Charged, polar and greasy groups lie side by side at this site on a bacterial DUF4258 domain-containing protein. A basic helix, loops bearing aspartates and lysines, and a patch of aromatic and aliphatic side chains all have to be met by one binder surface, which must make up for the water it displaces.

The target sequence: MECDTLEFSRHALMKMFTRGITVDDIRSIVNLGEIINDYPDDKPLPSALLLGFIDNKPLHVVLARDIQKKHCIIVTAYVPDIALWQADFKTRKQ

The starting design, a 90-residue minibinder: QRRAYTELRFRLTEDGDYYNLDVTVRFRGGRVERERYTSSRPQRLLDEAVAVLEDLIADVPEGEEVDKEALLAALAALQAAVAAIIAAHQ

Computed backbone of the complex, before any changes:
């Protein structure tokens, strides 16, 4: 994901704090993670869902972005629960 | 505990070219949280709903159970509403 700058919403910071997810974890996933859902024409802002792994633990990162400025806004981050996701952590259970 | 939820409600509405997902969460003790998510892509709002479910599952106090079947049923109902919107715009 091309992000020159990161902004964290208040919601994202609160969830990261309670879940032990660090800013460095988020930077790693933004730089090296897989885009599992991409909405480049979404309004009011383009958005994406990313999957990455920190110490073999899966993390999802939800972001919105200004593609022209390469500015990304972290909306939330969480550990995907197996009740909701297949074992690949990128396919939802039906 | 303030993080133990008692009720989750999704409401999906259409407003011109935009869709709104209104999320209401009631917690033990009576606190109510409301959020609205807006997108031109209704599939994107399903991703927000999943994030809400992940919050409720992760934030359940130790020693308490979450009714995951009820959460999945709410998500399935929303998914059906989104699918109906997509089919109607074919």
């Amino acid at each position: 994901m091309e992000c020159d700058t990161l902004e964290f919403s208040r919601h994202a910071l609160m969830k990261m704090f309670t879940r032990g997810i660090t800013v460095d974890d988020i930077r790693s996933i933004v730089n090296l993670g897989e885009i599992i859902n991409d909405y480049p024409d979404d309004k009011p802002l383009p958005s994406a869902l990313l999957l990455g792994f920190i110490d073999n633990k899966p993390l999802h990162v939800v972001l919105a972005r200004d593609i022209q400025k390469k500015h990304c806004i972290i909306v939330t981050a969480y550990v995907p629960d197996i009740a909701l996701w297949q074992a690949d952590f990128k396919t939802r259970k039906q | 505990q303030r993080r133990a939820y008692t009720e989750l409600r999704f409401r999906l509405t259409e407003d011109g070219d935009y869709y709104n997902l209104d999320v209401t969460v009631r917690f033990r003790g009576g606190r109510v949280e409301r959020e609205r998510y807006t997108s031109s892509r209704p599939q994107r709002l399903l991703d927000e709903a999943v994030a809400v479910l992940e919050d409720l599952i992760a934030d359940v106090p130790e020693g308490e159970e979450v009714d995951k079947e009820a959460l999945l049923a709410a998500l399935a109902a929303l998914q059906a509403a989104v699918a109906a919107i997509i089919a109607a715009h074919q």

All structures and binding outcomes here were computed, not measured. The binder laid its first helix across target Y39, Y78 and W85, with the preceding loop against target D42 and K43 and its second helix near target L84 and R92. A script chose the mutations, each time applying them to the best design so far, called the reference.

The first mutant, D55H/K68I, changed both helices. Binder D55 had hydrogen-bonded to target H11, rested against K15 and formed a salt bridge with R19, while binder K68 had paired with target D81 and touched A83. The mutant was predicted to associate far less readily than the reference. It could not be placed reliably on the target, so its contacts were unknown. Losing complementary charges was a plausible cause, though neither mutation could be singled out.

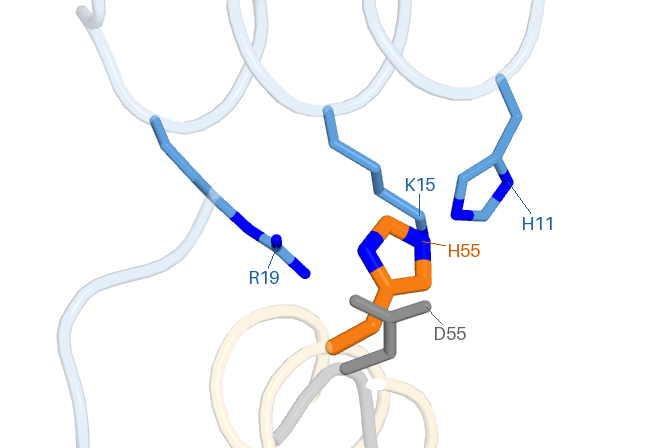
D55H overlaid on the earlier design's pose, with the old side chain gray, the new one orange, and target H11, K15 and R19 blue. Here and below, any dashes link polar atoms that lie close in one sampled model; the discussion ignores those that don't recur across predictions.

In L71M/Q79D, both in the second helix, binder L71 had made no lasting contact, and Q79 had hydrogen-bonded to target R92 and Q94. The pair seemed to help predicted binding and became the reference. M71 stayed off the target, while D79 formed a salt bridge with target R92. Giving that arginine a charged partner was the likeliest explanation, although it was not tested alone.

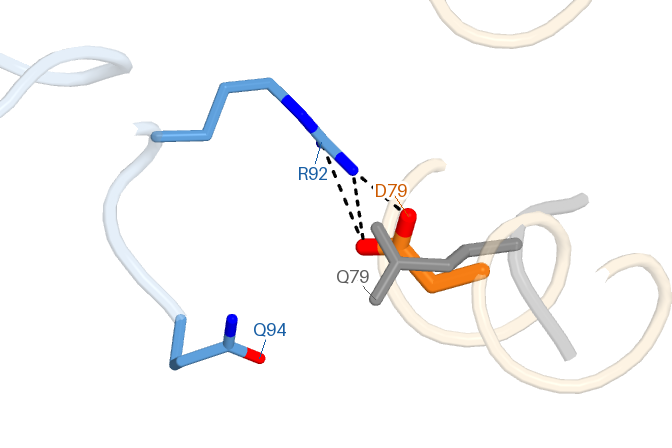
Q79D beside target R92 and Q94.

L72R/A81D altered the same helix, where binder L72 had only grazed target A83 and L84 and A81 had no steady partner. This mutant was computed to bind more strongly, and both mutations were kept. R72 hydrogen-bonded to the backbone of target A83, while the binder's new D81 remained out of contact. Arginine's reach may have helped, but so might an indirect effect of the aspartate.

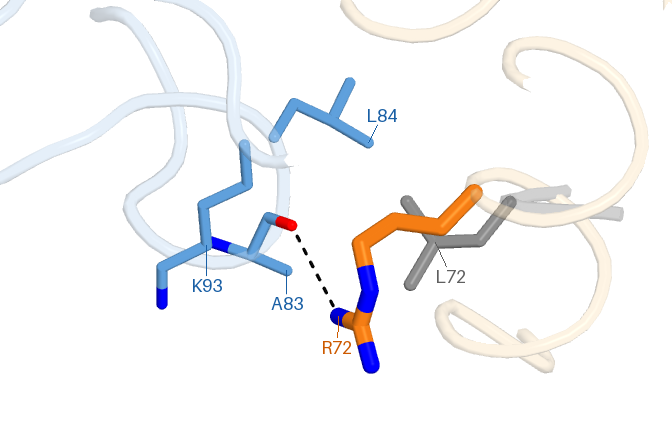
L72R with target A83, L84 and K93.

Next came R41Y/D47S. Binder R41, in the loop, had formed a salt bridge with target D41 and leaned on D42; binder D47, in the first helix, had hydrogen-bonded to target N37 and Y39. The predicted effect on binding was detrimental. The tyrosine lay against target D41 and D42 without offering a positive charge, and the serine scarcely reached N37 and Y39. Either loss could have mattered.

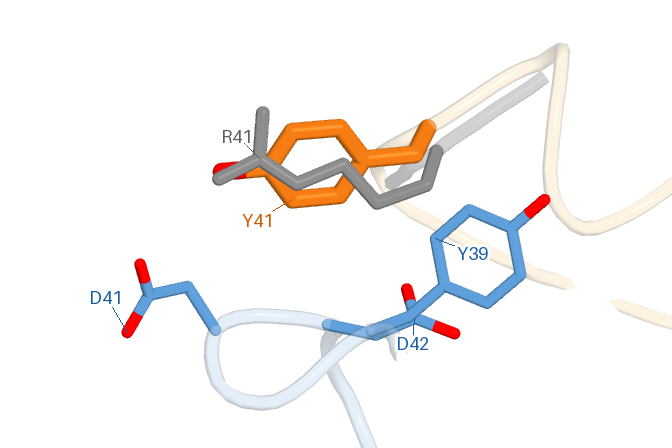
R41Y near target Y39, D41 and D42.

R3L changed a loop residue near the binder's N-terminus that had no steady contact with the target. It appeared inconsequential for modelled binding and was not kept. Leucine found no partner either, presumably because the position lay too far from the interface.

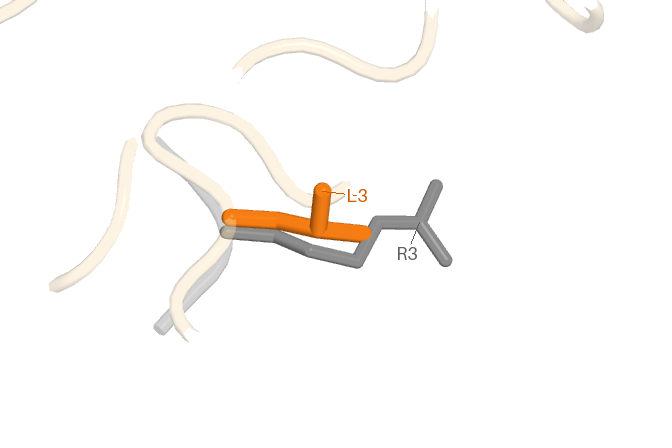
R3L, with no target residue near enough to show.

R72L/D81E restored leucine where binder R72 had bonded to the backbone of target A83, and lengthened the binder's noncontacting D81. Once these mutations were made, the predicted interaction was about as before, so the reference stood. L72 settled against target L84, and E81 stayed clear. Hydrophobic contact may have substituted for the hydrogen bond, or the arginine may never have contributed much.

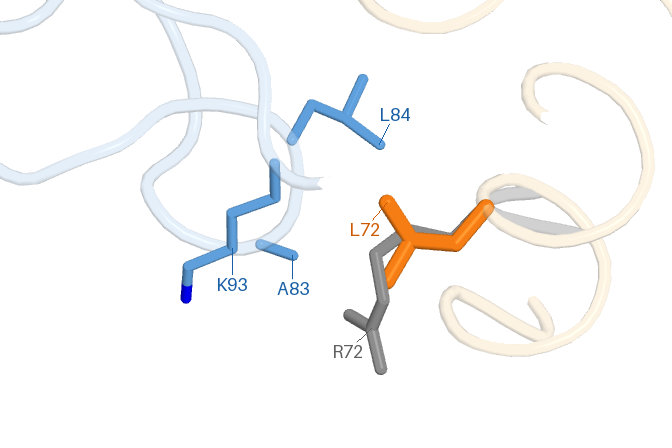
R72L with target A83, L84 and K93.

In S40R/R72N, binder S40 had tied the loop to target D42 and K43 through side-chain and backbone hydrogen bonds, and R72 had held the backbone of target A83. The mutant was expected to associate far less readily. R40 lost the serine's bonds and brought positive charge close to target K43, while N72 only brushed target L84. Since position 72 had already tolerated losing its arginine, the disrupted loop was the stronger suspect.

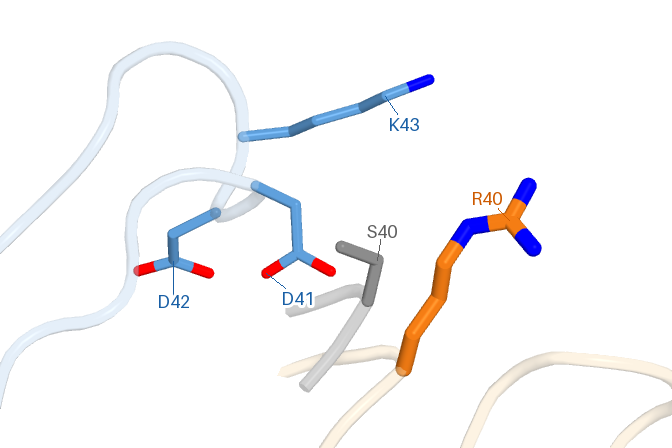
S40R beside target D41, D42 and K43.

E48M replaced a first-helix glutamate that had no stable target contact. It seemed to help binding in the prediction and was carried forward. The methionine itself only skimmed target V62 and V75. Nearby, binder R44 traded its hydrogen bond to target S47 for one to the L63 backbone, and binder D47 and R41 gained contact with target L49 and Y39, respectively. A nonpolar side chain probably suited the valines better than a carboxylate and let its neighbors settle.

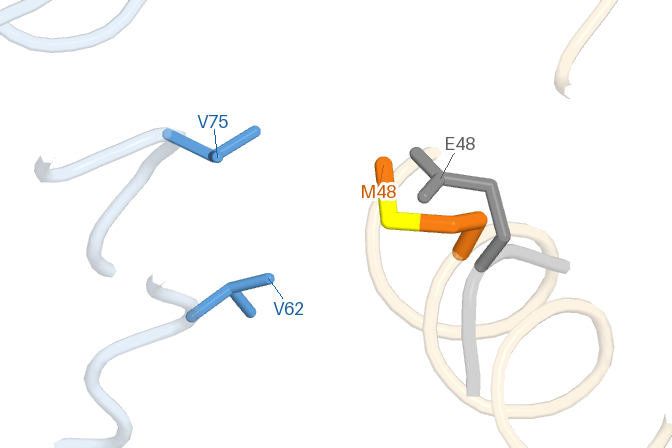
E48M with target V62 and V75.

R44L/D47S involved two of those neighbors. Binder R44 had lain against target Y39 and S47 while bonding to the L63 backbone, and binder D47 had hydrogen-bonded to target N37 and Y39. The mutant was predicted to bind far less strongly. Leucine preserved the packing but not the backbone bond; serine kept a bond to target Y39 but lost N37 and the contact with L49. This stretch apparently needed polar groups with enough reach.

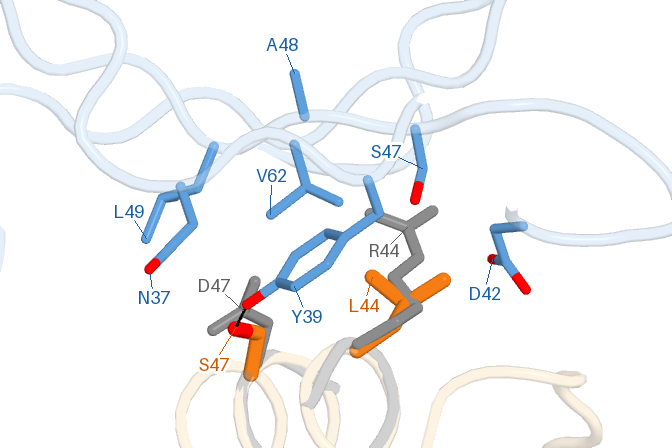
R44L/D47S among target residues including N37, Y39, S47 and L49.

With T38I/R41M, the changes fell on binder T38, a strand residue lightly touching target K43 and P44, and R41, which had rested on target Y39 and D42. The computed effect on binding was severely detrimental. No dependable arrangement of the complex emerged, so contacts could not explain it. Removing a positive charge beside the target's aspartates was one possibility, shared with the earlier R41Y.

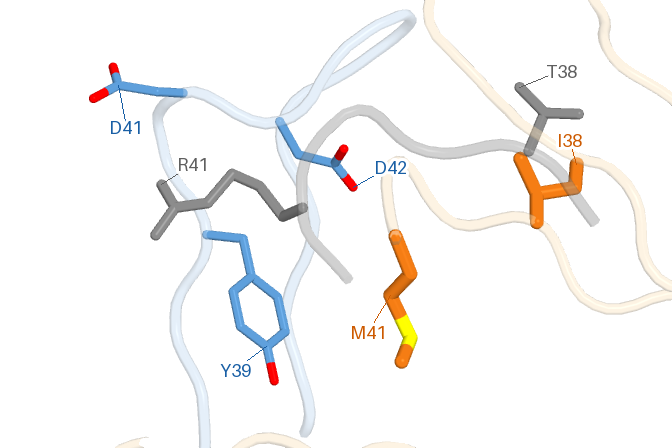
T38I/R41M overlaid on the earlier design's pose, near target Y39, D41 and D42.

S40H/D59W replaced the binder serine bonded to target D42 and K43, along with a first-helix aspartate that had formed salt bridges with target K15 and R19. The combination appeared detrimental to predicted binding. H40 retained a backbone hydrogen bond to target D42 but lost the serine's other bonds, and W59 lay against target T18 in place of the salt bridges. Histidine may have been too bulky for the close loop pairing, though the tryptophan could have contributed.

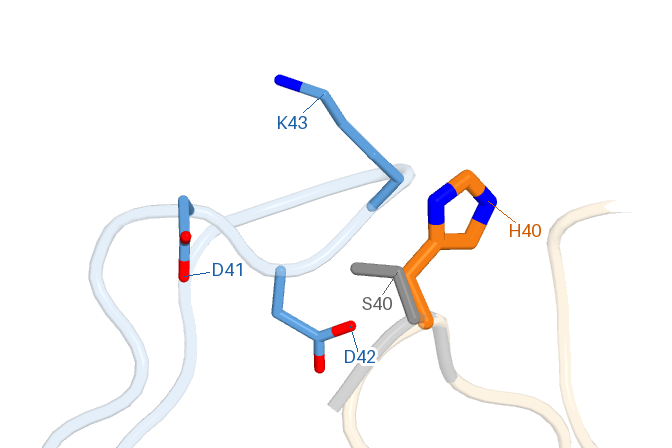
S40H beside target D41, D42 and K43.

S40K/R44K put lysines in place of that same serine and of the arginine that had reached the backbone of target L63. Once both were in, the modelled interaction was undermined. K40 merely touched target K43, without hydrogen bonds. K44 lost the L63 bond but formed a salt bridge with target D42 and a hydrogen bond to target S47. These gains apparently did not repay the lost backbone interactions.

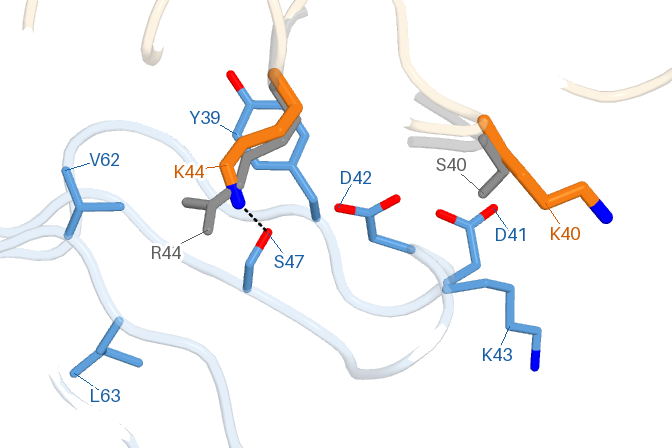
S40K/R44K among target residues including D42, K43, S47 and L63.

A51V enlarged a first-helix alanine that had sat against target Y78. The mutant was predicted to associate less readily than the reference. Valine contacted target V62 instead, and farther away binder S39 and S40 lost hydrogen bonds to target D42, while binder Y18 left target K43. The branched side chain probably nudged the binder out of its close fit.

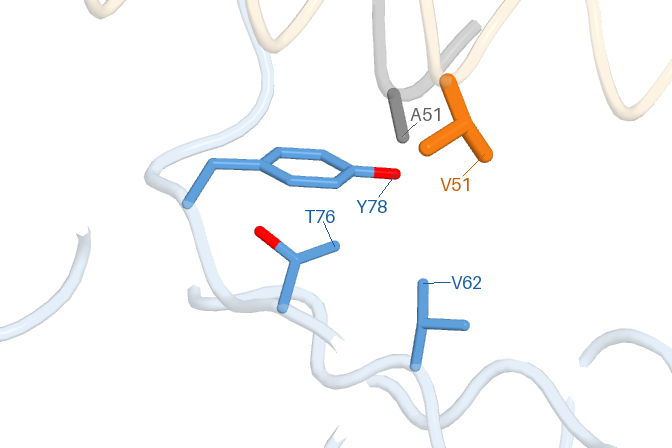
A51V with target V62, T76 and Y78.

Farther along that helix, I57T/A58K changed binder I57, which had contacted target D81 and L84, and A58, which had grazed target R19. The pair seemed not to matter for computed binding and was not adopted. T57 hydrogen-bonded to target D81, and K58 lay along target R19 and bonded to the V79 backbone. Losses elsewhere, including the salt bridge from binder D59 to target R19, may have cancelled these gains.

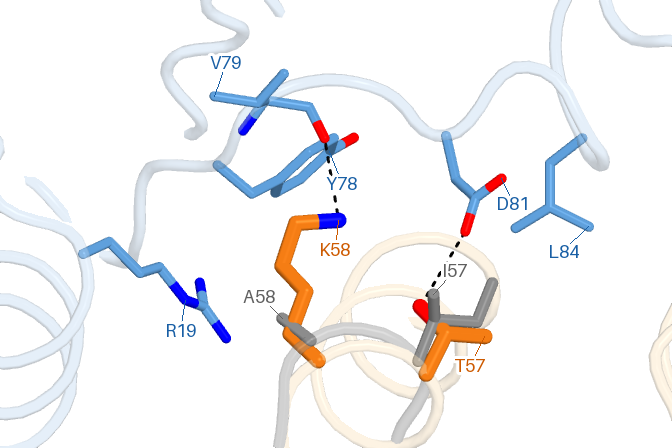
I57T/A58K near target R19, Y78, V79, D81 and L84.

In E54Y/A76Y, binder E54 had nestled among target Y78, P80, D81 and L84, hydrogen-bonding to W85 and the D81 backbone. Binder A76, in the second helix, had no steady partner. The mutant was expected to bind less strongly. Y54 kept those contacts and added to them, while Y76 barely reached target Q94, so the local picture did not explain the decline. The larger ring may have displaced its neighbors, since binder I57 lost its packing and D59 its salt bridge to target K15.

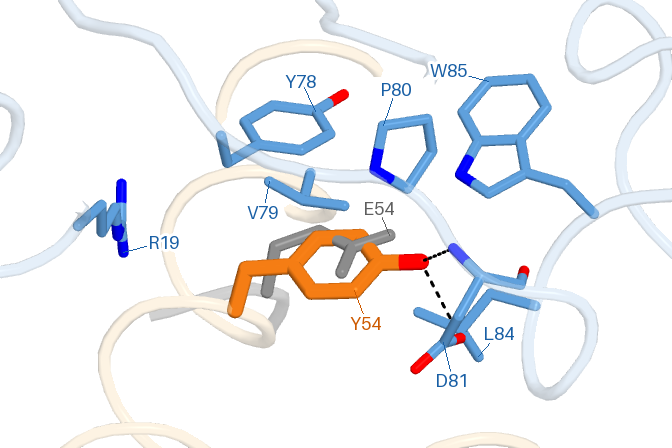
E54Y among target residues including Y78, P80, D81, L84 and W85.

D59F removed the binder aspartate paired with target K15 and R19. It appeared inconsequential for predicted binding, and the reference was retained. Phenylalanine lay against target K15, T18 and R19, while binder D55 picked up a salt bridge to K15 and lost its bond to target H11. Packing on the long basic side chains plausibly compensated for the missing charge. That also hinted that S40H had been the costlier half of S40H/D59W.

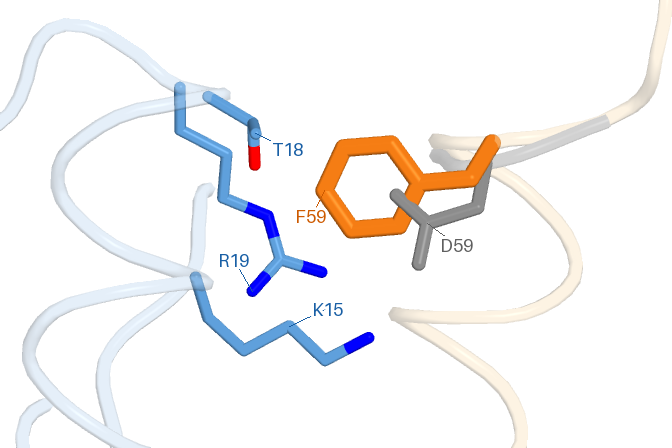
D59F with target K15, T18 and R19.

The best design overall carried E48M/L71M/L72R/Q79D/A81D. It had a confidently modelled interface and was predicted to bind far better than the start.

Its sequence: QRRAYTELRFRLTEDGDYYNLDVTVRFRGGRVERERYTSSRPQRLLDMAVAVLEDLIADVPEGEEVDKEAMRAALAALDADVAAIIAAHQ

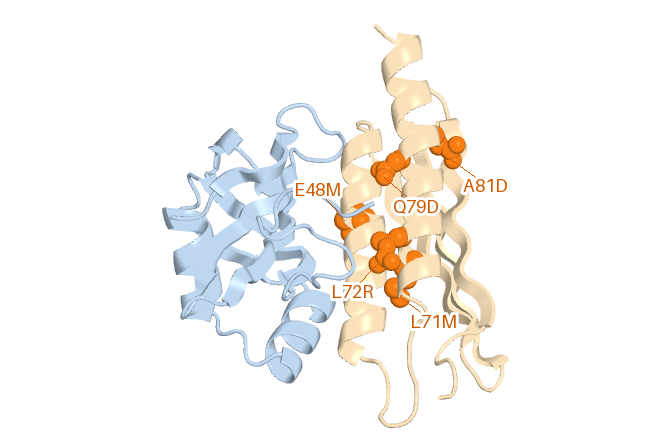
The final complex, with the target pale blue, the binder pale orange and side chains that differ from the start as orange spheres.

For this target, the predictions favored a binder loop held closely against target D42 and K43, with a small hydrogen-bonding serine at position 40 and arginine at 41. In the first helix, they favored R44 reaching the target's L63 backbone, D47 bonding to target N37 and Y39, a nonpolar residue at 48 beside the target's valines, and a small alanine at 51 against target Y78. Evidence from paired mutations also supported binder E54 by target W85, and opposite charges facing each other: binder D55 with target R19, binder K68 with target D81, and binder D79 with target R92. Of all these preferences, only those at 48 and 51 were isolated by single mutations.

Binder positions 57, 58, 59 and 72 were more accommodating, each accepting some exchange between polar and nonpolar contacts. The predictions argued against adding bulk at 40, 51 or 54, shortening the polar side chains at 44 and 47, and stripping charge from 41 or from 55 and 68 together.